The target is a DUF3718 domain-containing protein from Paraglaciecola: MKKIIIGSIITAGILLTGSAQAKYIDKNTEANLVKICEAIKSNSRIRLNLAIEDSGITAKAVSKGLVCNGYDPVTFAIINKAQNTAKFMARKGNVDYEALLAKL

The starting binder is an antibody Fv: VH: QVQLVQSGAEVKKPGASVKVSCKGSGYTFDKDPIHWVRQAPGQRLEWIGEIIINVGLTKYNQKFKGRVTLTVDISASTAYMELSSLRSEDTAVYYCARGKIIPSLGQYLDIWGQGTLVTVSS VL: DVVMTQSPLSLPVTPGEPASISCRSSQSLLVFSVGKSLNWYLQKPGQSPQLLIYGASNRASGVPDRFSGSGSGTDFTLKISRVEAEDVGVYYCMQLFQVPRTFGQGTKVEIK

Computed backbone of the complex, before any changes:
């Protein structure tokens, strides 16, 4: 089920062809994902948008599939008090950010 | 010395609730997540959930959805796990553990409490 | 849920001999994951679990260098180069890259 969420990657190359062909991420792709996680932590929407763009992965796929230190992007942003990137990632993942904050 | 000290053993009847405490000392109790893990007799470790202290955000194992509540009292440096509607299969040792998060290395549970035996029997 | 499968489940060893424990995940831990949240714990008889290896390969503070971890993706290994009597107990691998966090079944290491 969760690998199908990364399935928005099905429209891309081998690395993004979906969960039925789970593949190890090469070092270049891992480096790009690290940059995205650091950009989320930085609270900079501009830096985050550029990192996602440079990765070749859609923002929606990142929002649904990326795991930063064991957390989804919105949670990771919240832990790092990164309100701007939290809102950005919540919007891209269709997460009701205000409802999530109300539970805090 | 960094440690997590849990409340003492409890005996409960089916249908009751239990609330286990986990007090942190020797470090600043303000941001590292607290995880809860249980182990039934002779069984593997089973993750219950976690609470991210500084924001109160919780993540739960869906197996326990609706029956478990994780809370924290930062001023008392204490985390709590409450499990309701107890059944005999909830008999287990319940552990709390501190999650350490290191960028690029992930998360791991570095300090564990001593465990709290909860026995559910009629 | 990610199922973690350990092998073997029981490992009788002669002191001084090497030991190797395998942990395999039902799903790749590399799918958009930053940081290897694959860890190894030892639970000695009557004790709480204690951290041995974090990030698949990093020894925790105070853990002897006879312990080493390796692996990525779906396959991970814990090795003990020379087993000592104090190493008896149950070894667990744990993944924290997805919720729910999950443990392997445990590998009971004992002296034969």
């Amino acid at each position: 089920m969760k690998k199908i969420i990364i399935g928005s990657i099905i429209t891309a190359g081998i690395l993004l062809t979906g969960s039925a062909q789970a593949k190890y991420i090469d070092k270049n792709t891992e480096a790009n994902l690290v940059k995205i996680c650091e950009a989320i932590k930085s609270n900079s929407r501009i830096r985050l948008n550029l990192a996602i763009e440079d990765s070749g992965i859609t923002a929606k796929a990142v929002s649904k599939g990326l795991v930063c230190n064991g957390y989804d992007p919105v949670t990771f942003a919240i832990i790092n008090k990164a309100q701007n990137t939290a809102k950005f990632m919540a919007r891209k993942g269709n997460v009701d950010y205000e409802a999530l904050l109300a539970k805090l | 010395q960094v440690q997590l000290v849990q409340s003492g053993a409890e005996v409960k009847k089916p249908g009751a609730s239990v609330k286990v405490s986990c007090k942190g000392s020797g470090y600043t109790f303000d941001k590292d997540p607290i995880h809860w893990v249980r182990q039934a007799p002779g069984q593997r470790l089973e993750w219950i959930g976690e609470i991210i202290i500084n924001v109160g955000l919780t993540k739960y194992n869906q197996k326990f959805k609706g029956r478990v509540t994780l809370t924290v009292d930062i001023s008392a440096s204490t985390a709590y796990m409450e499990l309701s509607s107890l059944r005999s299969e909830d008999t287990a040792v319940y552990y709390c553990a501190r999650g350490k998060i290191i960028p690029s290395l992930g998360q791991y549970l570095d300090i564990w409490g001593q465990g709290t035996l909860v026995t559910v029997s009629s | 849920d990610v199922v973690m499968t350990q092998s073997p489940l029981s490992l009788p060893v002669t002191p001084g001999e090497p030991a190797s424990i395998s942990c395999r995940s039902s799903q790749s831990l590399l799918v958009f994951s930053v940081g290897k949240s694959l860890n190894w714990y030892l639970q000695k008889p009557g004790q709480s679990p204690q951290l041995l290896i974090y990030g698949a390969s990093n020894r925790a503070s105070g853990v002897p260098d006879r312990f080493s971890g390796s692996g990525s993706g779906t396959d991970f290994t814990l090795k003990i180069s020379r087993v000592e009597a104090e190493d008896v107990g149950v070894y667990y691998c744990m993944q924290l890259f997805q919720v729910p966090r999950t443990f392997g079944q445990g590998t009971k290491v004992e002296i034969k």

In the starting complex, the heavy chain surrounds target Tyr71 in a loop and reaches Thr75, Ile78 and Ile79 on the following helix. The light chain meets the same target loop at Val67, Asn69 and Gly70, and covers a hydrophobic patch around target Leu33. Numbering is sequential along each chain, not by an antibody scheme.

All structures and effects on binding here are computed, not measured. Each mutant is made from and compared with the current lead, initially the starting binder.

## Heavy-chain L57S

Problem: Heavy-chain Leu57 in CDR-H2 rests against target Thr75 and Leu104. Can you tell me whether L57S improves affinity?

Solution: No, predicted affinity drops. The mutant cannot be placed reliably, but serine is probably too small and polar to cover this patch.

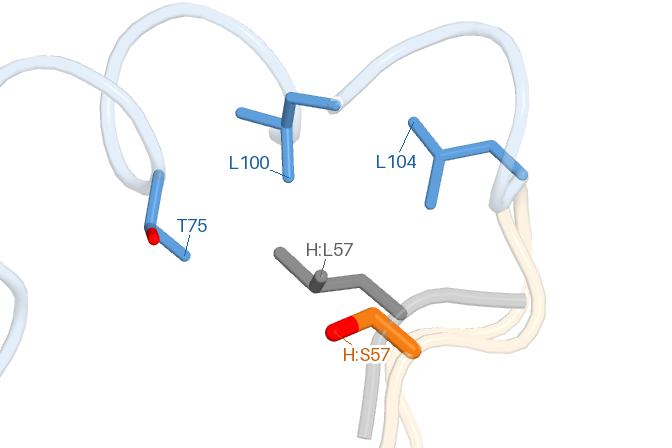
Heavy-chain L57S near target Thr75, Leu100 and Leu104, with the old side chain gray, the new one orange and target residues blue. Each close-up shows one of several predicted models, with close polar atoms joined by dashes; the text goes by what most predictions agree on, which may be fewer bonds.

## Light-chain R101L

Problem: Light-chain Arg101 in CDR-L3 hydrogen-bonds to the backbone of target Gly70. Does R101L weaken the interaction?

Solution: Yes, the modelled interaction weakens. No dependable pose emerges, though leucine's inability to donate that hydrogen bond is a plausible cause.

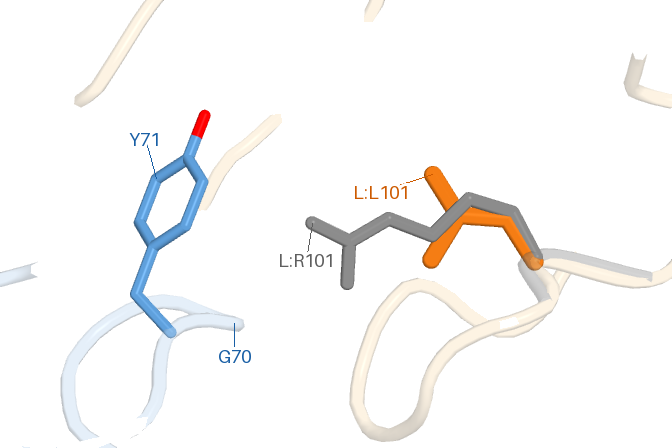
Light-chain R101L laid onto the earlier pose, beside target Gly70 and Tyr71.

## Heavy-chain L57I

Problem: Return to heavy-chain Leu57, against target Thr75 and Leu104. Evaluate the effect of L57I on affinity.

Solution: No discernible effect is predicted, so leucine stays. Isoleucine keeps both contacts and adds target Ile78, while light-chain Phe32 loses target Leu16. Taken with serine, this suggests that hydrophobic bulk matters more here than exact shape.

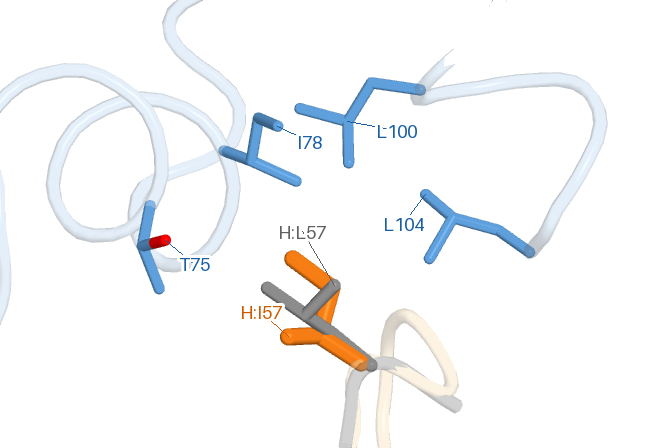
Heavy-chain L57I with target Thr75, Ile78 and Leu104.

## Heavy-chain P103L/light-chain R101K

Problem: Heavy-chain Pro103 in CDR-H3 grazes target Glu38, Lys41 and Asn69, and light-chain Arg101 bonds to target Gly70. Could you say whether P103L/R101K improves affinity?

Solution: No, computed affinity is steady, and neither replacement is kept. Leucine meets target Cys37 and Glu38, while lysine only brushes Gly70. A gain may offset a loss, or both may matter little.

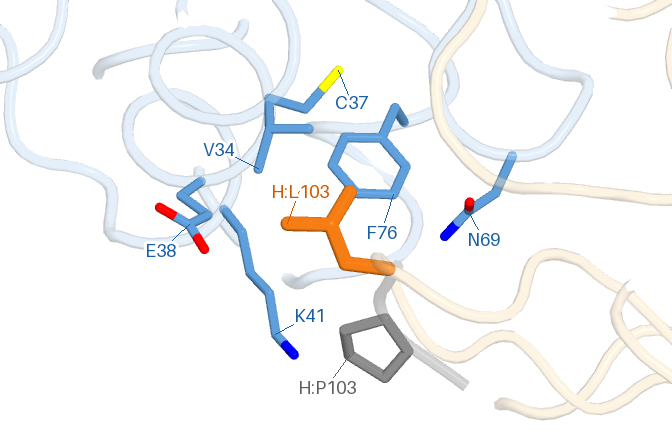
Heavy-chain P103L with target Cys37, Glu38, Lys41 and Asn69.

## Heavy-chain V55I

Problem: Heavy-chain Val55 in CDR-H2 leans on target Ile78. Does V55I weaken the interaction?

Solution: No, the predicted interaction is essentially unaffected, and valine stays. Isoleucine also reaches target Ile79, but the extra packing apparently adds little.

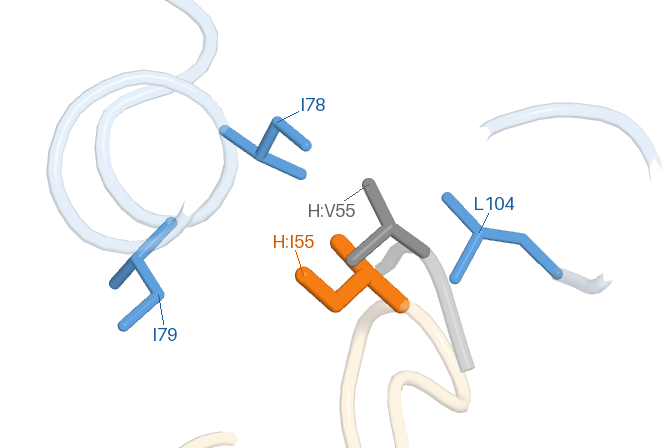
Heavy-chain V55I with target Ile78, Ile79 and Leu104.

## Light-chain L96T

Problem: Light-chain Leu96 in CDR-L3 scarcely reaches target Gly70. Evaluate the effect of L96T on affinity.

Solution: Predicted affinity shows no discernible change, and the current lead stands. The pose shifts, yet threonine stays just as marginal to Gly70, which may explain why a smaller, polar residue is tolerated.

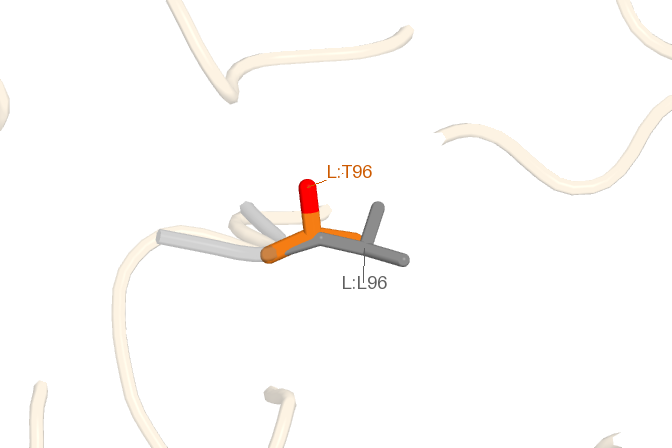
Light-chain L96T, with no target residue close enough to draw.

## Light-chain S37R/L96V

Problem: Light-chain Ser37 in CDR-L1 skims target Asn69 and Gly70, and light-chain Leu96 also skims Gly70. Would you expect S37R/L96V to improve affinity?

Solution: No, predicted affinity drops, and the binding geometry is uncertain. Since light-chain position 96 tolerates threonine, similar in shape to valine, crowding by arginine is the likelier cause, although neither replacement is tested alone.

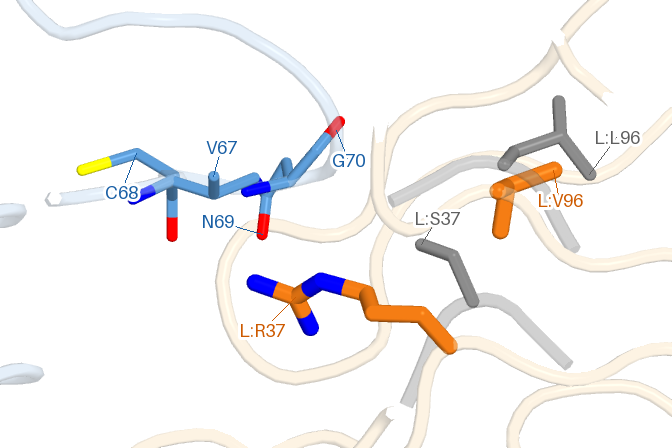
Light-chain S37R/L96V laid onto the earlier pose, beside target Val67 through Gly70.

## Heavy-chain P103N

Problem: Heavy-chain Pro103 makes only glancing contact with target Glu38, Lys41 and Asn69. Does P103N weaken the interaction?

Solution: No, the modelled interaction tightens greatly, and this mutant becomes the current lead. Asparagine merely brushes target Glu30 and Val34, but the pose shifts and its neighbours engage. Heavy-chain Ser104 hydrogen-bonds to target Glu38 and pairs backbones with Asn69, while heavy-chain Leu105 meets target Val34. Light-chain Val34 gives up target Cys37 and Val67. Proline restricts the backbone, so replacing it with asparagine may let CDR-H3 settle into a better-fitting shape. Removing proline may not suffice, since leucine brings no predicted gain alongside light-chain R101K.

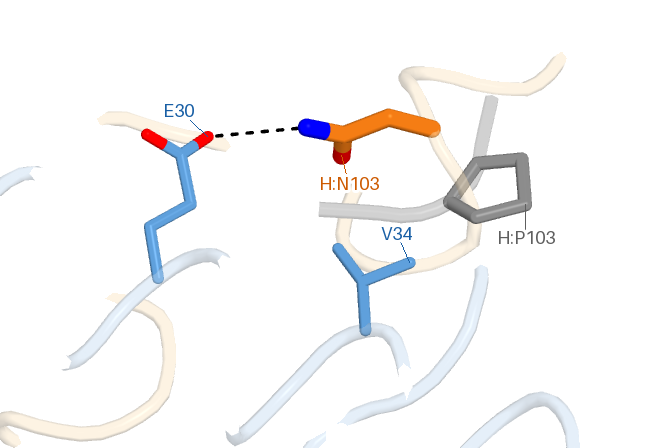
Heavy-chain P103N near target Glu30 and Val34, with the old binder laid onto the new pose.

## Heavy-chain L105Y

Problem: Heavy-chain Leu105 in CDR-H3 now lies against target Glu30, Leu33 and Val34 and pairs backbones with Asn69 and Gly70. Evaluate the effect of L105Y on affinity.

Solution: There is no discernible computed effect, so leucine stays. Tyrosine finds no stable contact, and heavy-chain Ser104 loses its bonds. In the shifted pose, however, heavy-chain Asn54 bonds to the backbone of target Ile79, and light-chain Val34 regains target Cys37 and Val67. These gains may compensate.

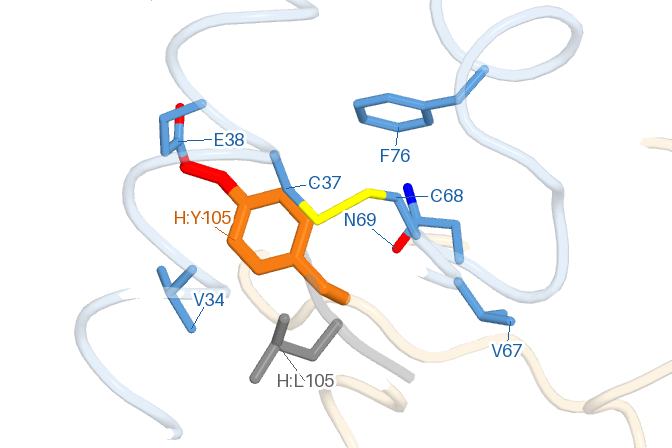
Heavy-chain L105Y with target Val34, Cys37, Glu38 and Asn69.

## Heavy-chain E50L/light-chain R101L

Problem: Heavy-chain Glu50 in CDR-H2 touches and hydrogen-bonds to target Tyr71, while light-chain Arg101 bonds to target Gly70. Please tell me whether E50L/R101L improves affinity.

Solution: No, predicted affinity drops sharply, leaving no trustworthy pose. Leucine side chains can make neither hydrogen bond, which probably loosens the hold on the target loop. R101L is already unfavorable alone in the starting binder, but the share due to E50L is unknown.

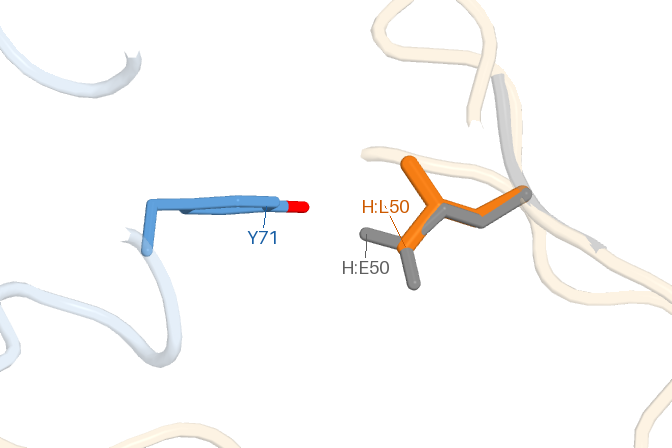
Heavy-chain E50L laid onto the earlier pose, beside target Tyr71.

## Heavy-chain I101F/light-chain L96M

Problem: Heavy-chain Ile101 in CDR-H3 sits against target Asn69, and light-chain Leu96 grazes target Gly70. Does I101F/L96M weaken the interaction?

Solution: No, the predicted interaction tightens, and both replacements join the current lead. Phenylalanine spans target Asn69 and Tyr71, while methionine remains peripheral. As the pose shifts, heavy-chain Asn54 bonds to the backbone of target Ile79, and light-chain Phe32 leaves target Ala61 and Leu66. The broad ring may cover the target loop better, but this pair alone cannot assign credit.

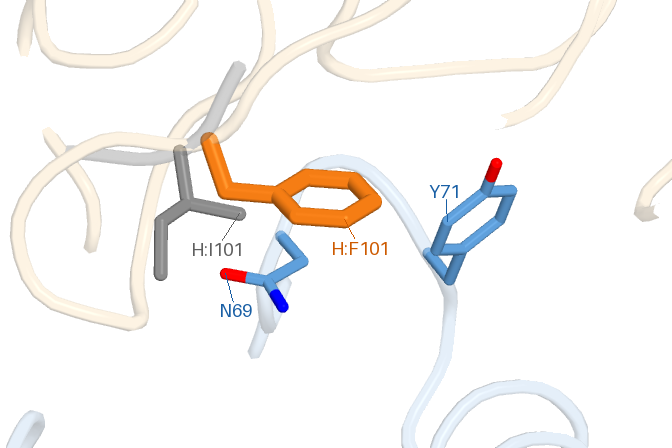
Heavy-chain I101F with target Asn69 and Tyr71.

## Heavy-chain Q107F

Problem: Heavy-chain Gln107 in CDR-H3 hydrogen-bonds to target Tyr71 and the backbone of Asn69. Evaluate the effect of Q107F on affinity.

Solution: Computed affinity decreases steeply. Phenylalanine covers target Asn69, Gly70 and Tyr71 without those bonds. Heavy-chain Lys59 also loses its salt bridge to target Asp72, and heavy-chain Asn103 loses the hydrogen bond it makes to target Glu30 in the current lead. Packing seems a poor substitute for a well-placed amide.

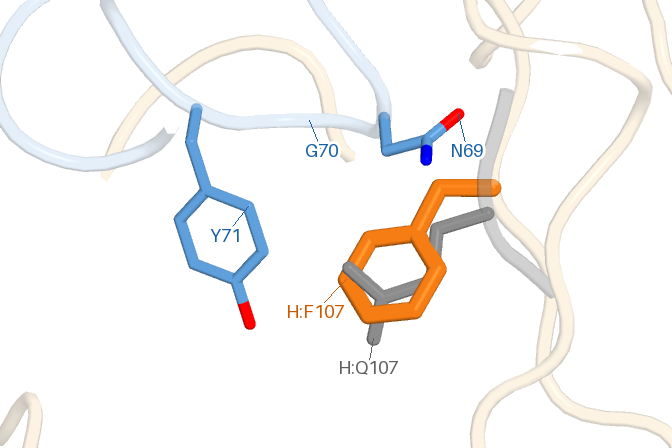
Heavy-chain Q107F with target Asn69, Gly70 and Tyr71.

## Heavy-chain L105Y/Q107V

Problem: Heavy-chain Leu105 links the target helix at Glu30, Leu33 and Val34 to the backbone of Asn69 and Gly70. Heavy-chain Gln107 bonds to target Asn69 and Tyr71. Can you say whether L105Y/Q107V improves affinity?

Solution: No, modelled affinity drops. Tyrosine touches target Val34 and bonds through its backbone to Asn69, while valine simply rests on Asn69. Because L105Y is neutral in an earlier lead, losing glutamine's hydrogen bonds is the likelier cause.

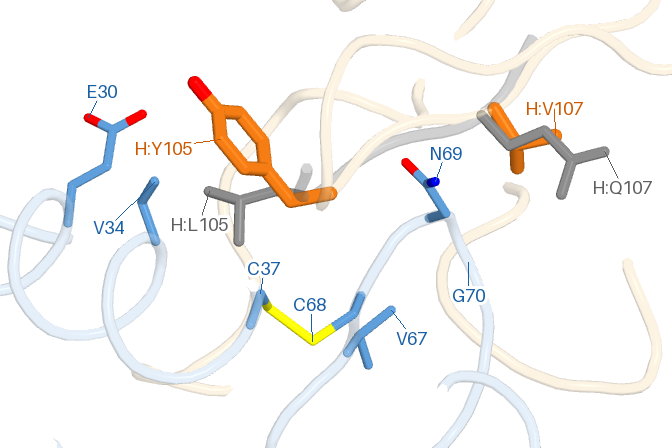
Heavy-chain L105Y/Q107V with target Glu30, Val34, Asn69 and Gly70.

## Light-chain L30I/F32R

Problem: In CDR-L1, light-chain Leu30 has no consistent target contact. Light-chain Phe32 only skims target Ile25 and Gly65 in this comparison, though other models put it against Leu33 and Ile57. Does L30I/F32R weaken the interaction?

Solution: Yes, it greatly weakens the predicted interaction. Isoleucine reaches target Ile9 and Ala22, and arginine touches and pairs backbones with target Val67. These added contacts do not explain the loss. A charge near the hydrophobic patch may be costly, but neither replacement is isolated.

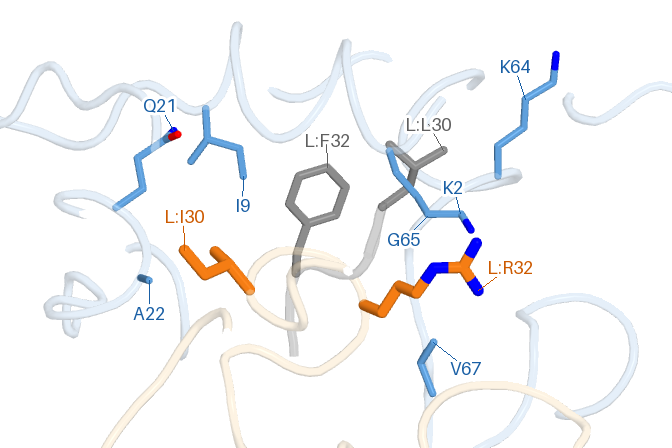
Light-chain L30I/F32R near target Ile9, Ala22, Gly65 and Val67, with the old binder laid onto the new pose.

## Light-chain S37N

Problem: Light-chain Ser37 now just brushes target Gly70. Evaluate the effect of S37N on affinity.

Solution: Predicted affinity increases, and this mutant becomes the current lead. Asparagine only grazes target Val67 and Gly70, and heavy-chain Lys59 loses its salt bridge to target Asp72, so the contacts leave the gain unexplained.

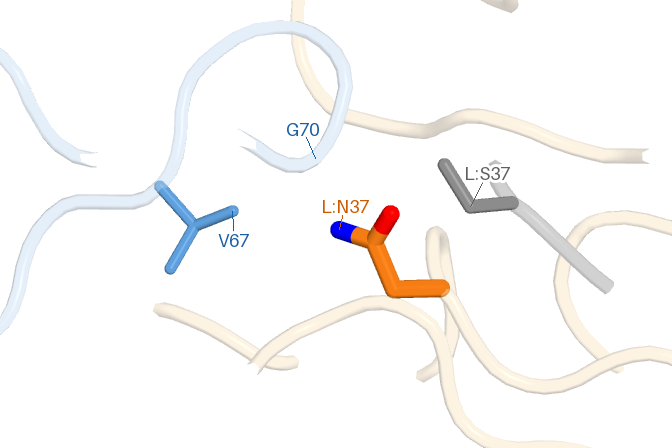
Light-chain S37N with target Val67 and Gly70.

## Heavy-chain L105V/light-chain K36Y

Problem: Heavy-chain Leu105 contacts target Leu33 and Val34 and the backbone of Asn69 and Gly70. Light-chain Lys36 in CDR-L1 forms a salt bridge with target Glu30. Could you tell me whether L105V/K36Y improves affinity?

Solution: No, computed affinity drops. Valine trades target Leu33 for Cys37 and loses the Gly70 bond. Tyrosine touches target Glu30 without pairing its charge, and heavy-chain Asn103 also releases Glu30. Either replacement could be responsible.

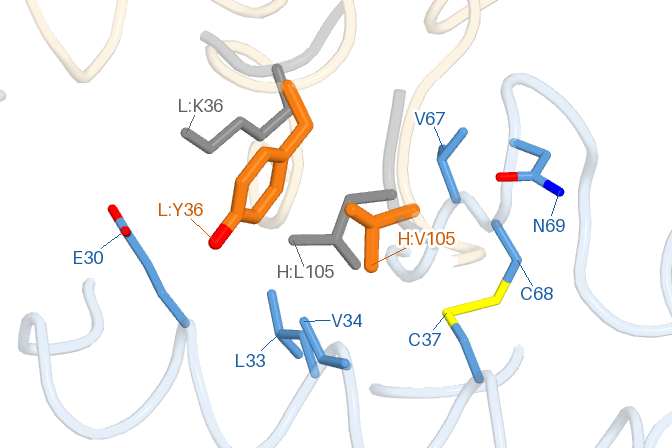
Heavy-chain L105V/light-chain K36Y with target Glu30, Leu33, Val34 and Cys37.

## Heavy-chain F101L

Problem: In the current lead, heavy-chain Phe101 lies against target Asn69. Does F101L weaken the interaction?

Solution: Yes, the modelled interaction weakens. Leucine still touches Asn69, but heavy-chain Asn103 and Leu105 lose their bonds to target Glu30 and Gly70, respectively. New bonds to target Asn69 and a restored salt bridge to Asp72 apparently do not compensate. The ring may help position CDR-H3, consistent with the earlier gain involving I101F.

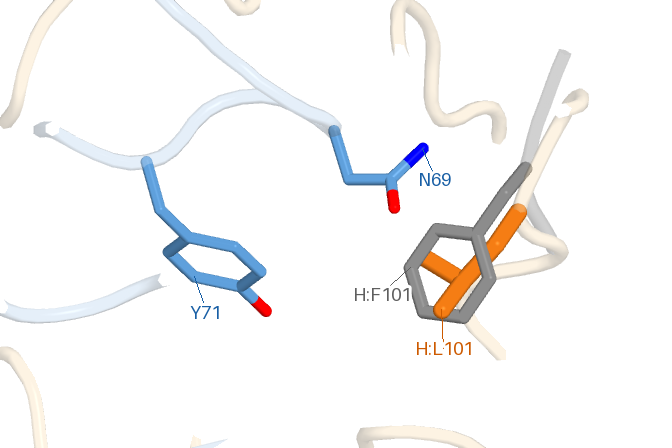
Heavy-chain F101L with target Asn69 and Tyr71.

## Heavy-chain L105M

Problem: Heavy-chain Leu105 still touches target Leu33 and Val34 and pairs backbones with Asn69 and Gly70. Evaluate the effect of L105M on affinity.

Solution: Predicted affinity decreases. Methionine keeps target Val34 and Asn69 but loses Leu33 and Gly70. The pose shifts, adding bonds to target Asn69 and Asp72 while separating heavy-chain Asn103 and light-chain Lys36 from target Glu30. Since tyrosine is tolerated here in an earlier lead, the cost may lie in this rearrangement more than in lost packing.

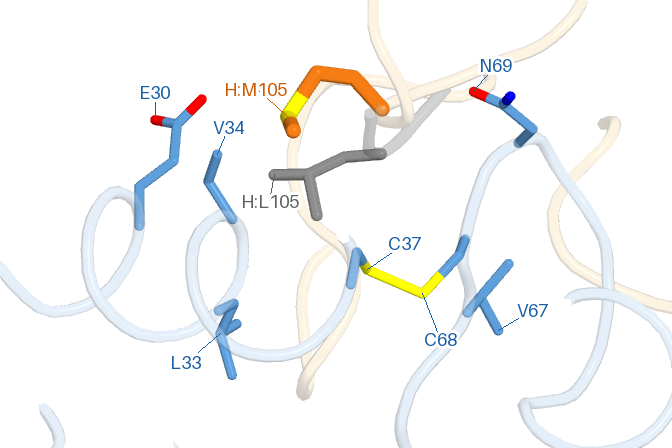
Heavy-chain L105M with target Glu30, Leu33, Val34 and Asn69.

## What the target wants

The best design overall carries heavy-chain I101F/P103N and light-chain S37N/L96M. Its interface is modelled confidently, and it is predicted to bind far better than the start.

Its sequence is: VH: QVQLVQSGAEVKKPGASVKVSCKGSGYTFDKDPIHWVRQAPGQRLEWIGEIIINVGLTKYNQKFKGRVTLTVDISASTAYMELSSLRSEDTAVYYCARGKFINSLGQYLDIWGQGTLVTVSS VL: DVVMTQSPLSLPVTPGEPASISCRSSQSLLVFSVGKNLNWYLQKPGQSPQLLIYGASNRASGVPDRFSGSGSGTDFTLKISRVEAEDVGVYYCMQMFQVPRTFGQGTKVEIK

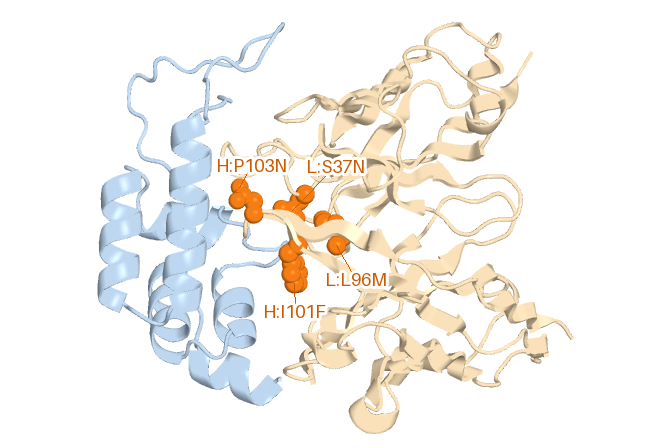
The whole final complex, with the target pale blue, the binder pale orange and side chains that differ from the start as orange spheres.

The predictions favor a polar grip on the target loop from Asn69 to Tyr71. Heavy-chain Glu50 and Gln107 and light-chain Arg101 supply side-chain hydrogen bonds, while heavy-chain Ser104 and Leu105 pair with the target backbone. An aromatic ring at heavy-chain position 101 and asparagine at 103 appear to support this arrangement, and heavy-chain Asn103 joins the positively charged light-chain Lys36 at target Glu30. Asparagine is also favored at light-chain position 37, for unclear reasons.

Around that centre, the predictions favor hydrophobic cover: heavy-chain Ile52 and Val55 on target Ile79, leucine or isoleucine at heavy-chain position 57 against target Leu104, heavy-chain Leu105 and light-chain Phe32 around target Leu33, and light-chain Phe97 on target Val67.

They disfavor swapping the loop's hydrogen-bonding partners for hydrophobic side chains, as well as serine at heavy-chain position 57, leucine at 101 and methionine at 105. Arginine at light-chain position 32 or 37 is suspect, though tested only in pairs. Extra contact alone is a poor guide to predicted affinity here, so judge each replacement also by what happens to its neighbours' hydrogen bonds.